Engineer: The target is a bacterial TetR/AcrR family transcriptional regulator, with this sequence: MPGDKNISNRVADQVSGRRRRADAQRNIGSLIQTAAQVFAEEGLDVPIRRIADKAGVGVGTLYRHFPARSDLVVAVFRQEVEESVEAAQSLAAEYSPGEALEHWVERYVDFIAAHRGLAAAFNPGDPALEGLPVYFLERLGPWVQKLLDAAAAAGRIRDGVKVAELLHGVGMLCVPPSCGEPTEPRRMVGLFMDGLRFRAGLEGKVG

The starting design is a 70-residue minibinder: SRARRRLAEAFQDLFFALIFAGSADEVRRAYDEYSEAVEEVRDDGDDEAYEAWKRTRRVLRRVLRRLENQ

Co-folded model of the target and the binder:
């Protein structure tokens, strides 16, 4: 029965091919997740072999997907931006608008702190840098603006706060001081957020 | 060297500004410091730093254009 054997082989090949593609996609995602964990625990300068070993893949496999360290760092950063977007969505579903915004800002402070040393993974002029700022703002901006608009509509913050103002204000407060003392960014961000909540009940002075 | 260390620090500051800043003034200030650090290492014969600086200008212009349009 040559025809039956050929049909059975083709079906097995199609199933095997689909399984291999699903396994490869799952492996890439798992590799990025493992790299994120290693970077968070050990820093951005860990050997690529350490990441491959922990992910259970060969160094050649890692190199094939991420030819340079900066390619892997960008992939990790993009995944963590997507997690921050998902957090904004989840917080909006689980909390009141003011609380959702506050919780998201707290996570954003953690995000900035986790990526403070990110530059060390790049050479100046690395082409991997060209899309990073645009990616960050384009992905996060719309969802953070929704949190701001919902909080303003609920009367929890002043009207008209733009996402760029929120992200810039928080980002500036998270800059390490030149004097070398530990920063207190959470306290400073708390004061900033109090300012957004404060309605300047000064009739005729504040719009 | 001191010049190479200053270059690395200036690049880190520019990188942070490019990613997280909402202010064109902050990015311009960080870029100016980075440019000064490049000139120091170029005087030491590090022409690659100058070529990398030219490539970084493309990212700078994109970020500044977006910030100035807000």

What does the site look like?

Analyst: Every structure and outcome here is a computed prediction, untested by experiment. Residue numbers up to 70 refer to the binder, and higher ones to the target. The binder's first helix sets Phe15, Phe16, Ile19 and Phe20 against a hydrophobic surface that includes Phe77, Ile112, Leu118 and Ala119. Phe11 and the third helix meet a target loop running from Phe122 to Gly131.

Engineer: What happens with Ala8 to Arg, Val59 to Ile and Gln70 to Leu?

Analyst: That candidate is a predicted loss. Of the original residues, only Val59 in the third helix has a steady partner, the target's Glu130. The candidate cannot be placed reliably, so its contacts offer no explanation.

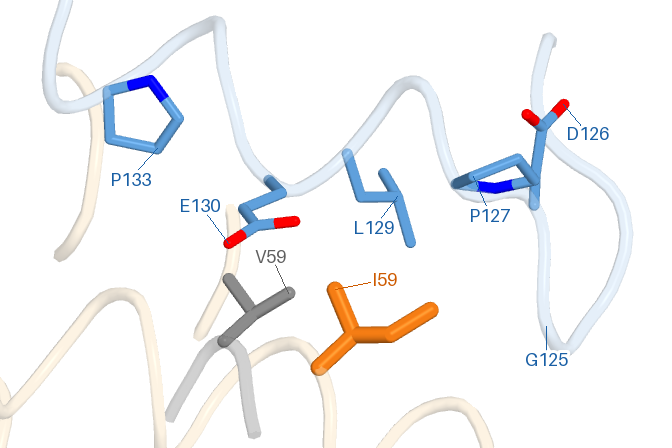
Val59 to Ile, with the old side chain gray, the new one orange, and target residues including Leu129 and Glu130 blue. Here and below, any dashes link polar atoms that lie close in one sampled model; some don't hold up in repeat predictions, and the text doesn't count them.

Engineer: And Phe15 to Trp, Phe20 to Ala and Tyr34 to Met?

Analyst: These are expected to hurt, so the starting design stays. Phe15 and Phe20 lie in the hydrophobic patch, while Tyr34 in the second helix only grazes Pro124. Removing the ring that meets Phe111 and Ile112 may be costly, but the new arrangement is uncertain.

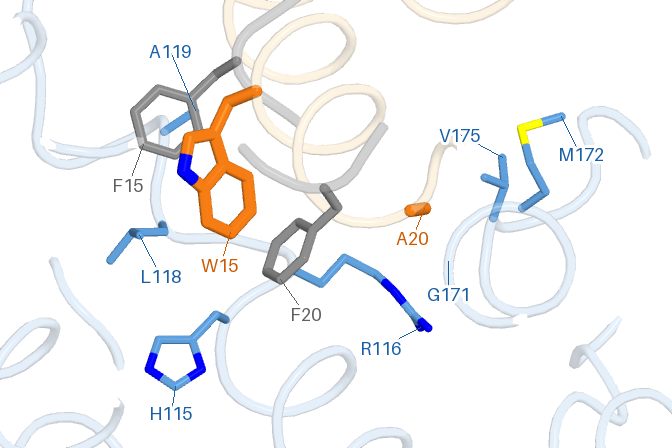
Phe15 to Trp and Phe20 to Ala, laid onto the earlier pose near target His115, Leu118 and Ala119.

Engineer: What about Phe11 to Tyr, Ile19 to Met and Glu26 to Val?

Analyst: This is a predicted gain and becomes the running best. Tyr11 keeps the ring contacts with Ala119, Pro124 and Leu129 and adds a hydrogen bond to the backbone of Phe122. Met19 meets Phe77, Leu132 and Pro133 as isoleucine does, and position 26 in the second helix loses most of its contact with Met172. The hydrogen bond plausibly contributes, though no replacement is isolated.

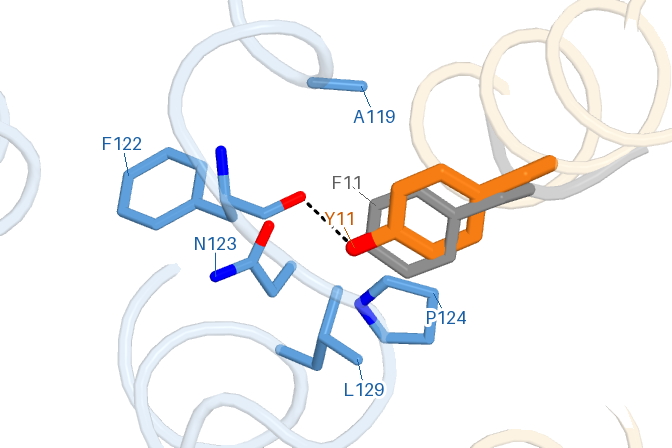
Phe11 to Tyr beside target Ala119, Phe122, Pro124 and Leu129.

Engineer: How do Ala8 to Arg and Ser23 to Leu fare?

Analyst: They are predicted to be damaging. Ala8 has no lasting target contact, while Ser23, in a binder loop, rests against Met172. Leucine might crowd that turn, but there is no dependable pose to show it.

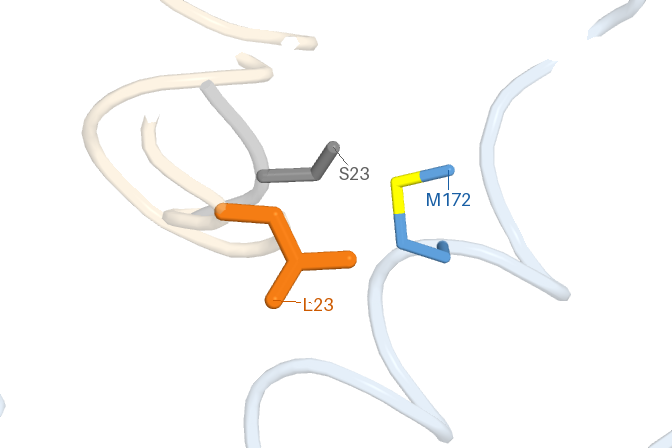
Ser23 to Leu beside target Met172.

Engineer: Take Met19 to Leu, Ala21 to Ser and Val59 to Ile.

Analyst: The predicted loss is large. In the running best, Met19 lies against Phe77, Val59 against Glu130, and Ala21 brushes His168, Gly171, Met172 and Val175. Serine may be too polar for that patch, although the candidate's placement is unresolved.

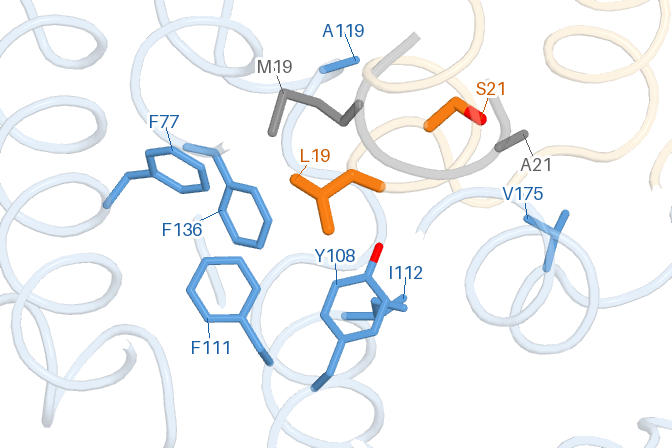
Met19 to Leu and Ala21 to Ser, with target Phe77, Tyr108, Ile112 and Val175.

Engineer: What comes of Tyr11 to Trp, Phe15 to Leu and Ala21 to Phe?

Analyst: Together they are expected to help, and all carry forward. Trp11, whose ring NH can donate a hydrogen bond, keeps the link to the Phe122 backbone and trades Ala119 for Asn123. The smaller Leu15 retains Ala119 and Phe122 but gives up Leu118 and Leu129. Phe21 lies against His168, Gly171 and Met172, perhaps filling space that alanine leaves open.

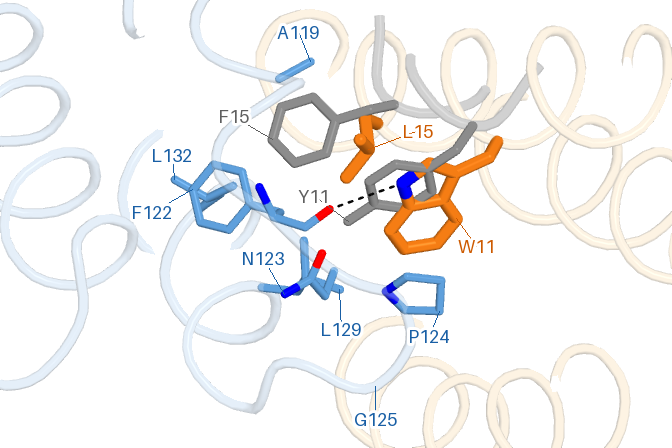
Tyr11 to Trp and Phe15 to Leu among target Ala119, Phe122, Asn123 and Pro124.

Engineer: And Asp13 to Val with Leu18 to Trp?

Analyst: That pair is expected to hurt badly. Both sit in the first helix, Asp13 touching Pro177 and Leu18 touching Pro133. Tryptophan could be too bulky there, but with no trustworthy pose that is a guess.

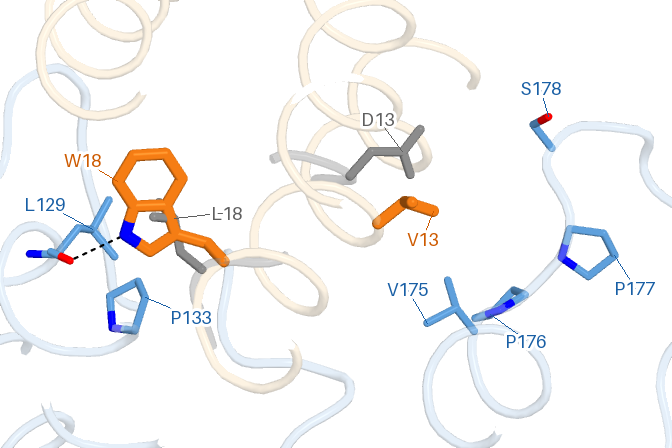
Leu18 to Trp and Asp13 to Val, with target Leu129, Pro133 and Pro177.

Engineer: What about Asp13 to Leu with Gly22 to Phe?

Analyst: It gives a large predicted loss. Asp13 borders Pro177, and Gly22, just past the first helix, skims Leu137. Glycine allows backbone angles that phenylalanine disfavors, so the turn may suffer, though the new contacts cannot be established.

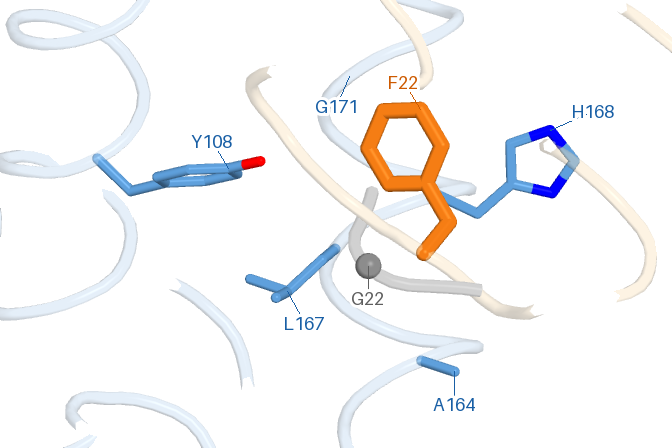
Gly22 to Phe, laid onto the earlier pose near target Tyr108, Leu167 and His168.

Engineer: Consider Asp13 to Glu, Leu15 to Pro and Phe20 to Tyr.

Analyst: The set is predicted to be severely damaging, and no clear pose emerges. Proline would probably disrupt the helix where Leu15 meets Ala119 and Phe122. Tyrosine also adds a hydroxyl to a ring lodged among Phe111, Ile112, His115 and Arg116. The effects cannot be separated.

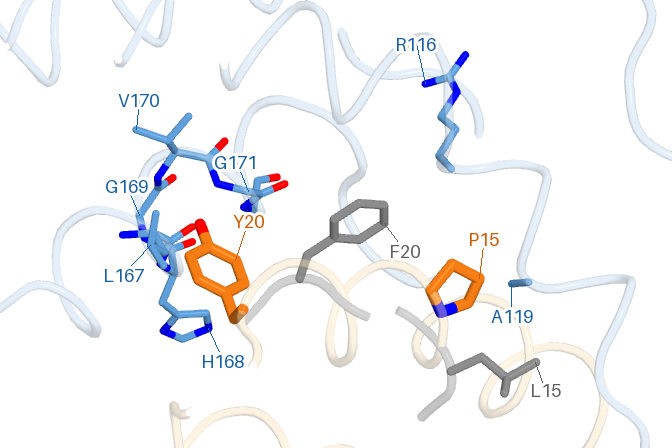
Phe20 to Tyr and Leu15 to Pro, laid onto the earlier pose near target Arg116, Ala119 and Gly171.

Engineer: How about Asp13 to Asn, Arg62 to Glu and Gln70 to Arg?

Analyst: A large loss is predicted. Arg62 in the third helix forms a salt bridge with Glu130, so reversing its charge could turn attraction into repulsion. Arginine at the binder's end would also put a charge where Gln70 meets Leu137. Both are inferences, since the candidate has no settled position.

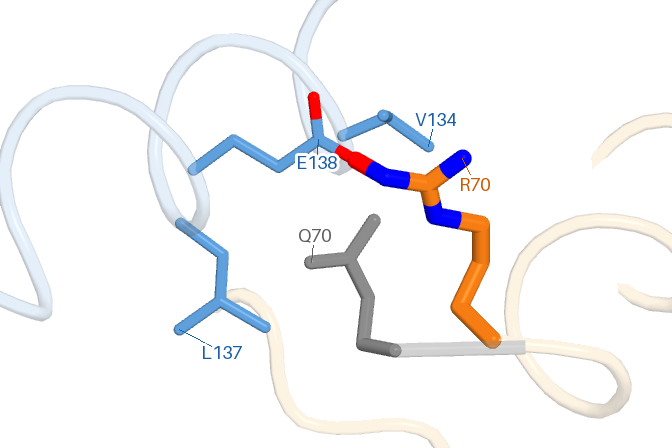
Gln70 to Arg near target Val134, Leu137 and Glu138.

Engineer: What does Met19 to Leu do alone?

Analyst: It is expected to hurt. Leucine keeps Phe77 and Leu118 but touches Leu132 instead of Ala119. Elsewhere, Phe20 loses Arg116 and Arg66 loses its salt bridge with Glu138. Both side chains are hydrophobic, so methionine's longer, flexible shape probably suits this pocket better.

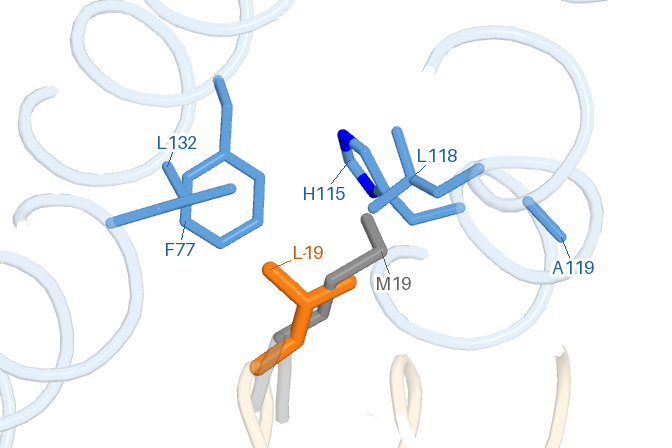
Met19 to Leu among target Phe77, Leu118, Ala119 and Leu132.

Engineer: And Phe21 to Leu with Gln70 to Leu?

Analyst: The pair is predicted to be advantageous, making a new running best. Leu21 holds His168 and Gly171 but releases Met172, and its neighbor Phe20 picks up Phe77. Leu70 keeps Leu137 and adds Glu138. A nonpolar end may suit Leu137, but either replacement could be responsible.

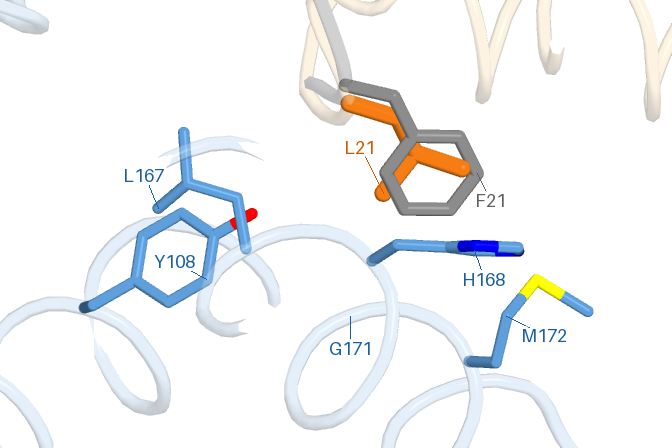
Phe21 to Leu beside target His168, Gly171 and Met172.

Engineer: What about Val63 to Asp?

Analyst: That is a predicted gain, and it carries forward. Valine in the third helix touches Glu130 and Pro133. Aspartate keeps Pro133, reaches Gly131 and Val134, and hydrogen-bonds to the Gly131 backbone. The gain belongs to this one replacement, probably because a carboxylate can accept a hydrogen bond from the loop's backbone, which valine's side chain cannot.

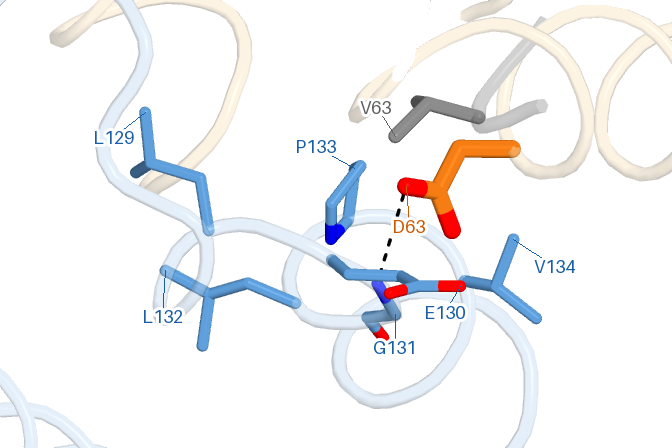
Val63 to Asp beside target Glu130, Gly131, Pro133 and Val134.

Engineer: How do Trp11 to Phe, Met19 to Phe and Val59 to Ile compare?

Analyst: They are expected to hurt greatly. Phe11 has no side-chain donor and loses the Phe122 hydrogen bond, along with Asn123 and Pro124. Phe19 keeps Phe77 but leaves Ala119 and Phe122 for Leu118, Leu132 and Pro133, while Ile59 swaps Pro127 for Gly125. A poorer fit around Phe122 is a plausible cause.

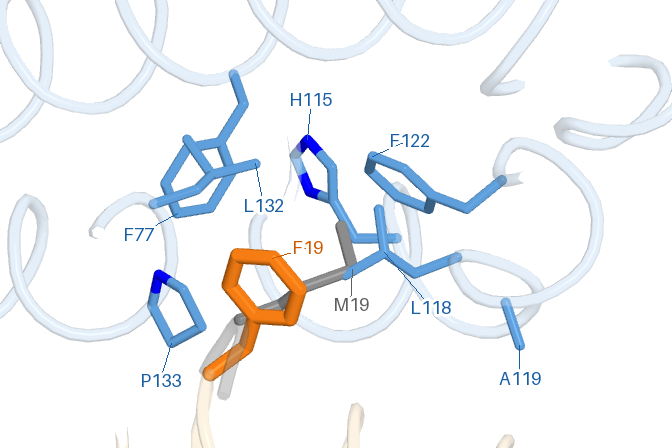
Met19 to Phe among target Phe77, Leu118, Phe122 and Leu132.

Engineer: Take Asp13 to Glu, Ala52 to Pro and Val59 to Ile.

Analyst: This candidate is expected to help and becomes the running best. Position 13 has no steady partner either way, Pro52 meets Pro124 as alanine does, and Ile59 keeps Leu129 and Glu130 while losing Pro127. The salt bridge from Arg66 to Glu138 also disappears. The contacts do not explain the gain.

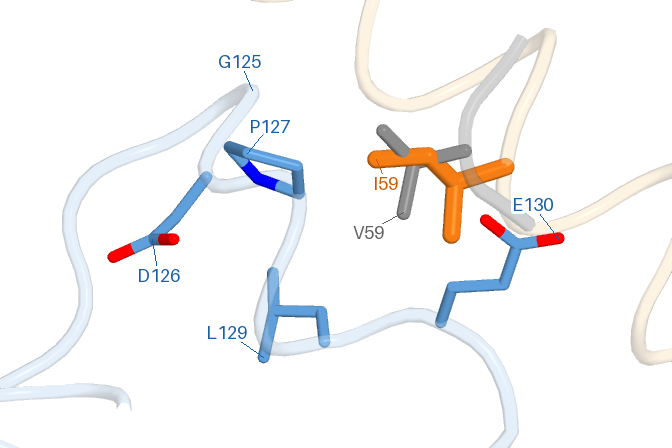
Val59 to Ile near target Pro127, Leu129 and Glu130.

Engineer: What happens with Met19 to Leu and Leu21 to Asn?

Analyst: The result is a large predicted loss. Leu19 retains Phe77 and Leu118 but loses Ala119 and Phe122. Asn21 still meets His168 and adds a hydrogen bond to the Ala164 backbone, so a new hydrogen bond does not guarantee a gain. Leu19 probably contributes, given its earlier result alone.

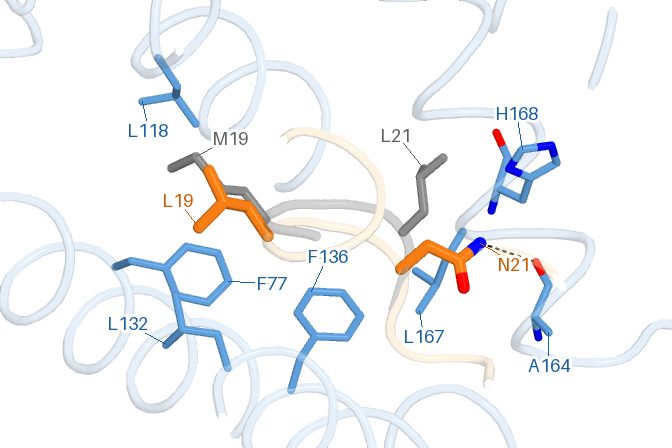
Met19 to Leu and Leu21 to Asn, with target Phe77, Leu118, Ala164 and His168.

Engineer: And Trp11 to Phe, Leu21 to Gly and Glu33 to Ala?

Analyst: They are predicted to be very damaging. Phe11 touches Phe122 but again forfeits the hydrogen bond, Asn123 and Pro124. Gly21 offers His168 a backbone hydrogen bond in place of leucine's packing, and glycine tends to weaken helices. Position 33 has no steady target contact before or after, making the other replacements likelier causes.

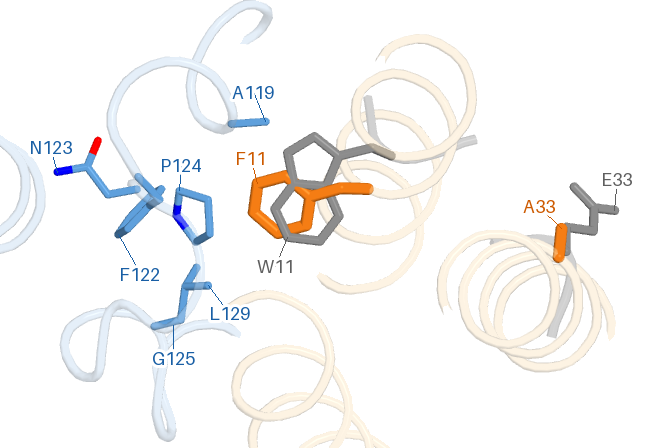
Trp11 to Phe and Glu33 to Ala, with target Phe122, Asn123 and Pro124.

Engineer: What about Leu18 to Lys and Arg55 to Ile?

Analyst: They bring a large predicted loss. Lys18 only grazes Pro133, where leucine sits snugly, and Ile55 in the third helix loses arginine's contact with Gly125. The binder shifts, and Met19 parts from Ala119 and Phe122, suggesting that one or both original residues help hold it in register.

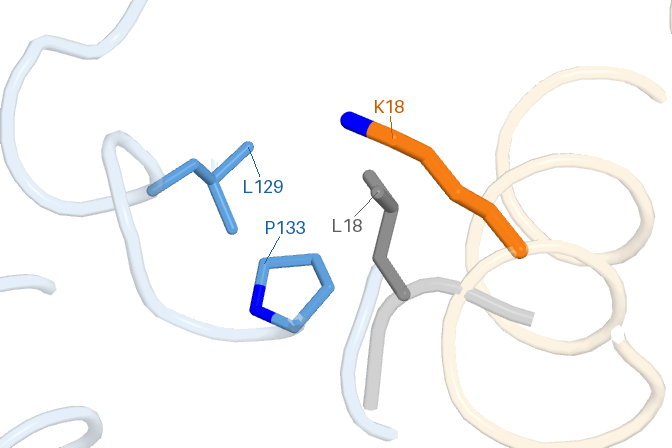
Leu18 to Lys near target Leu129 and Pro133.

Engineer: Which design is best overall?

Analyst: The candidate that adds Glu13, Pro52 and Ile59 to the retained Trp11, Leu15, Met19, Leu21, Val26, Asp63 and Leu70. It is a large predicted gain over the start, with a confidently modelled interface. Its sequence is: SRARRRLAEAWQELLFALMFLGSADVVRRAYDEYSEAVEEVRDDGDDEAYEPWKRTRRILRRDLRRLENL

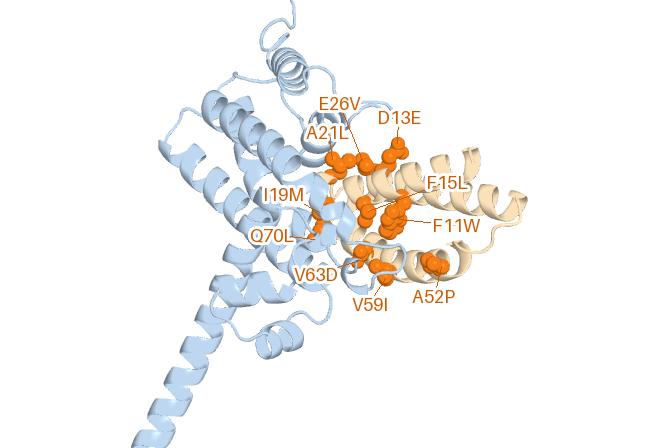
The final complex, with the target pale blue, the binder pale orange and side chains that differ from the start as orange spheres.

Engineer: So what does this target want from a binder?

Analyst: The predictions favor a hydrophobic face on the first helix, paired with hydrogen bonds to the backbone of the target's loop. Position 11 appears to need an aromatic donor such as tryptophan for Phe122. Position 19 favors methionine over leucine against Phe77, Leu118 and Ala119. Leu15, Phe16, Leu18 and Phe20 complete that face, with a sizeable nonpolar residue at 21 beside His168.

On the third helix, the favored design bonds Thr56 to Gly125 and Asp63 to Gly131, pairs Arg62 with Glu130, and covers Leu137 with Leu67 and the terminal Leu70. Only the preferences at 19 and 63 rest on single replacements.

The predictions argue against leucine at 19. Less certainly, because the replacements come in groups, they disfavor phenylalanine at 11 or 19, proline at 15, lysine or tryptophan at 18, replacing Phe20, glycine or polar residues at 21, bulk in the turn at 22 and 23, and a negative charge at 62.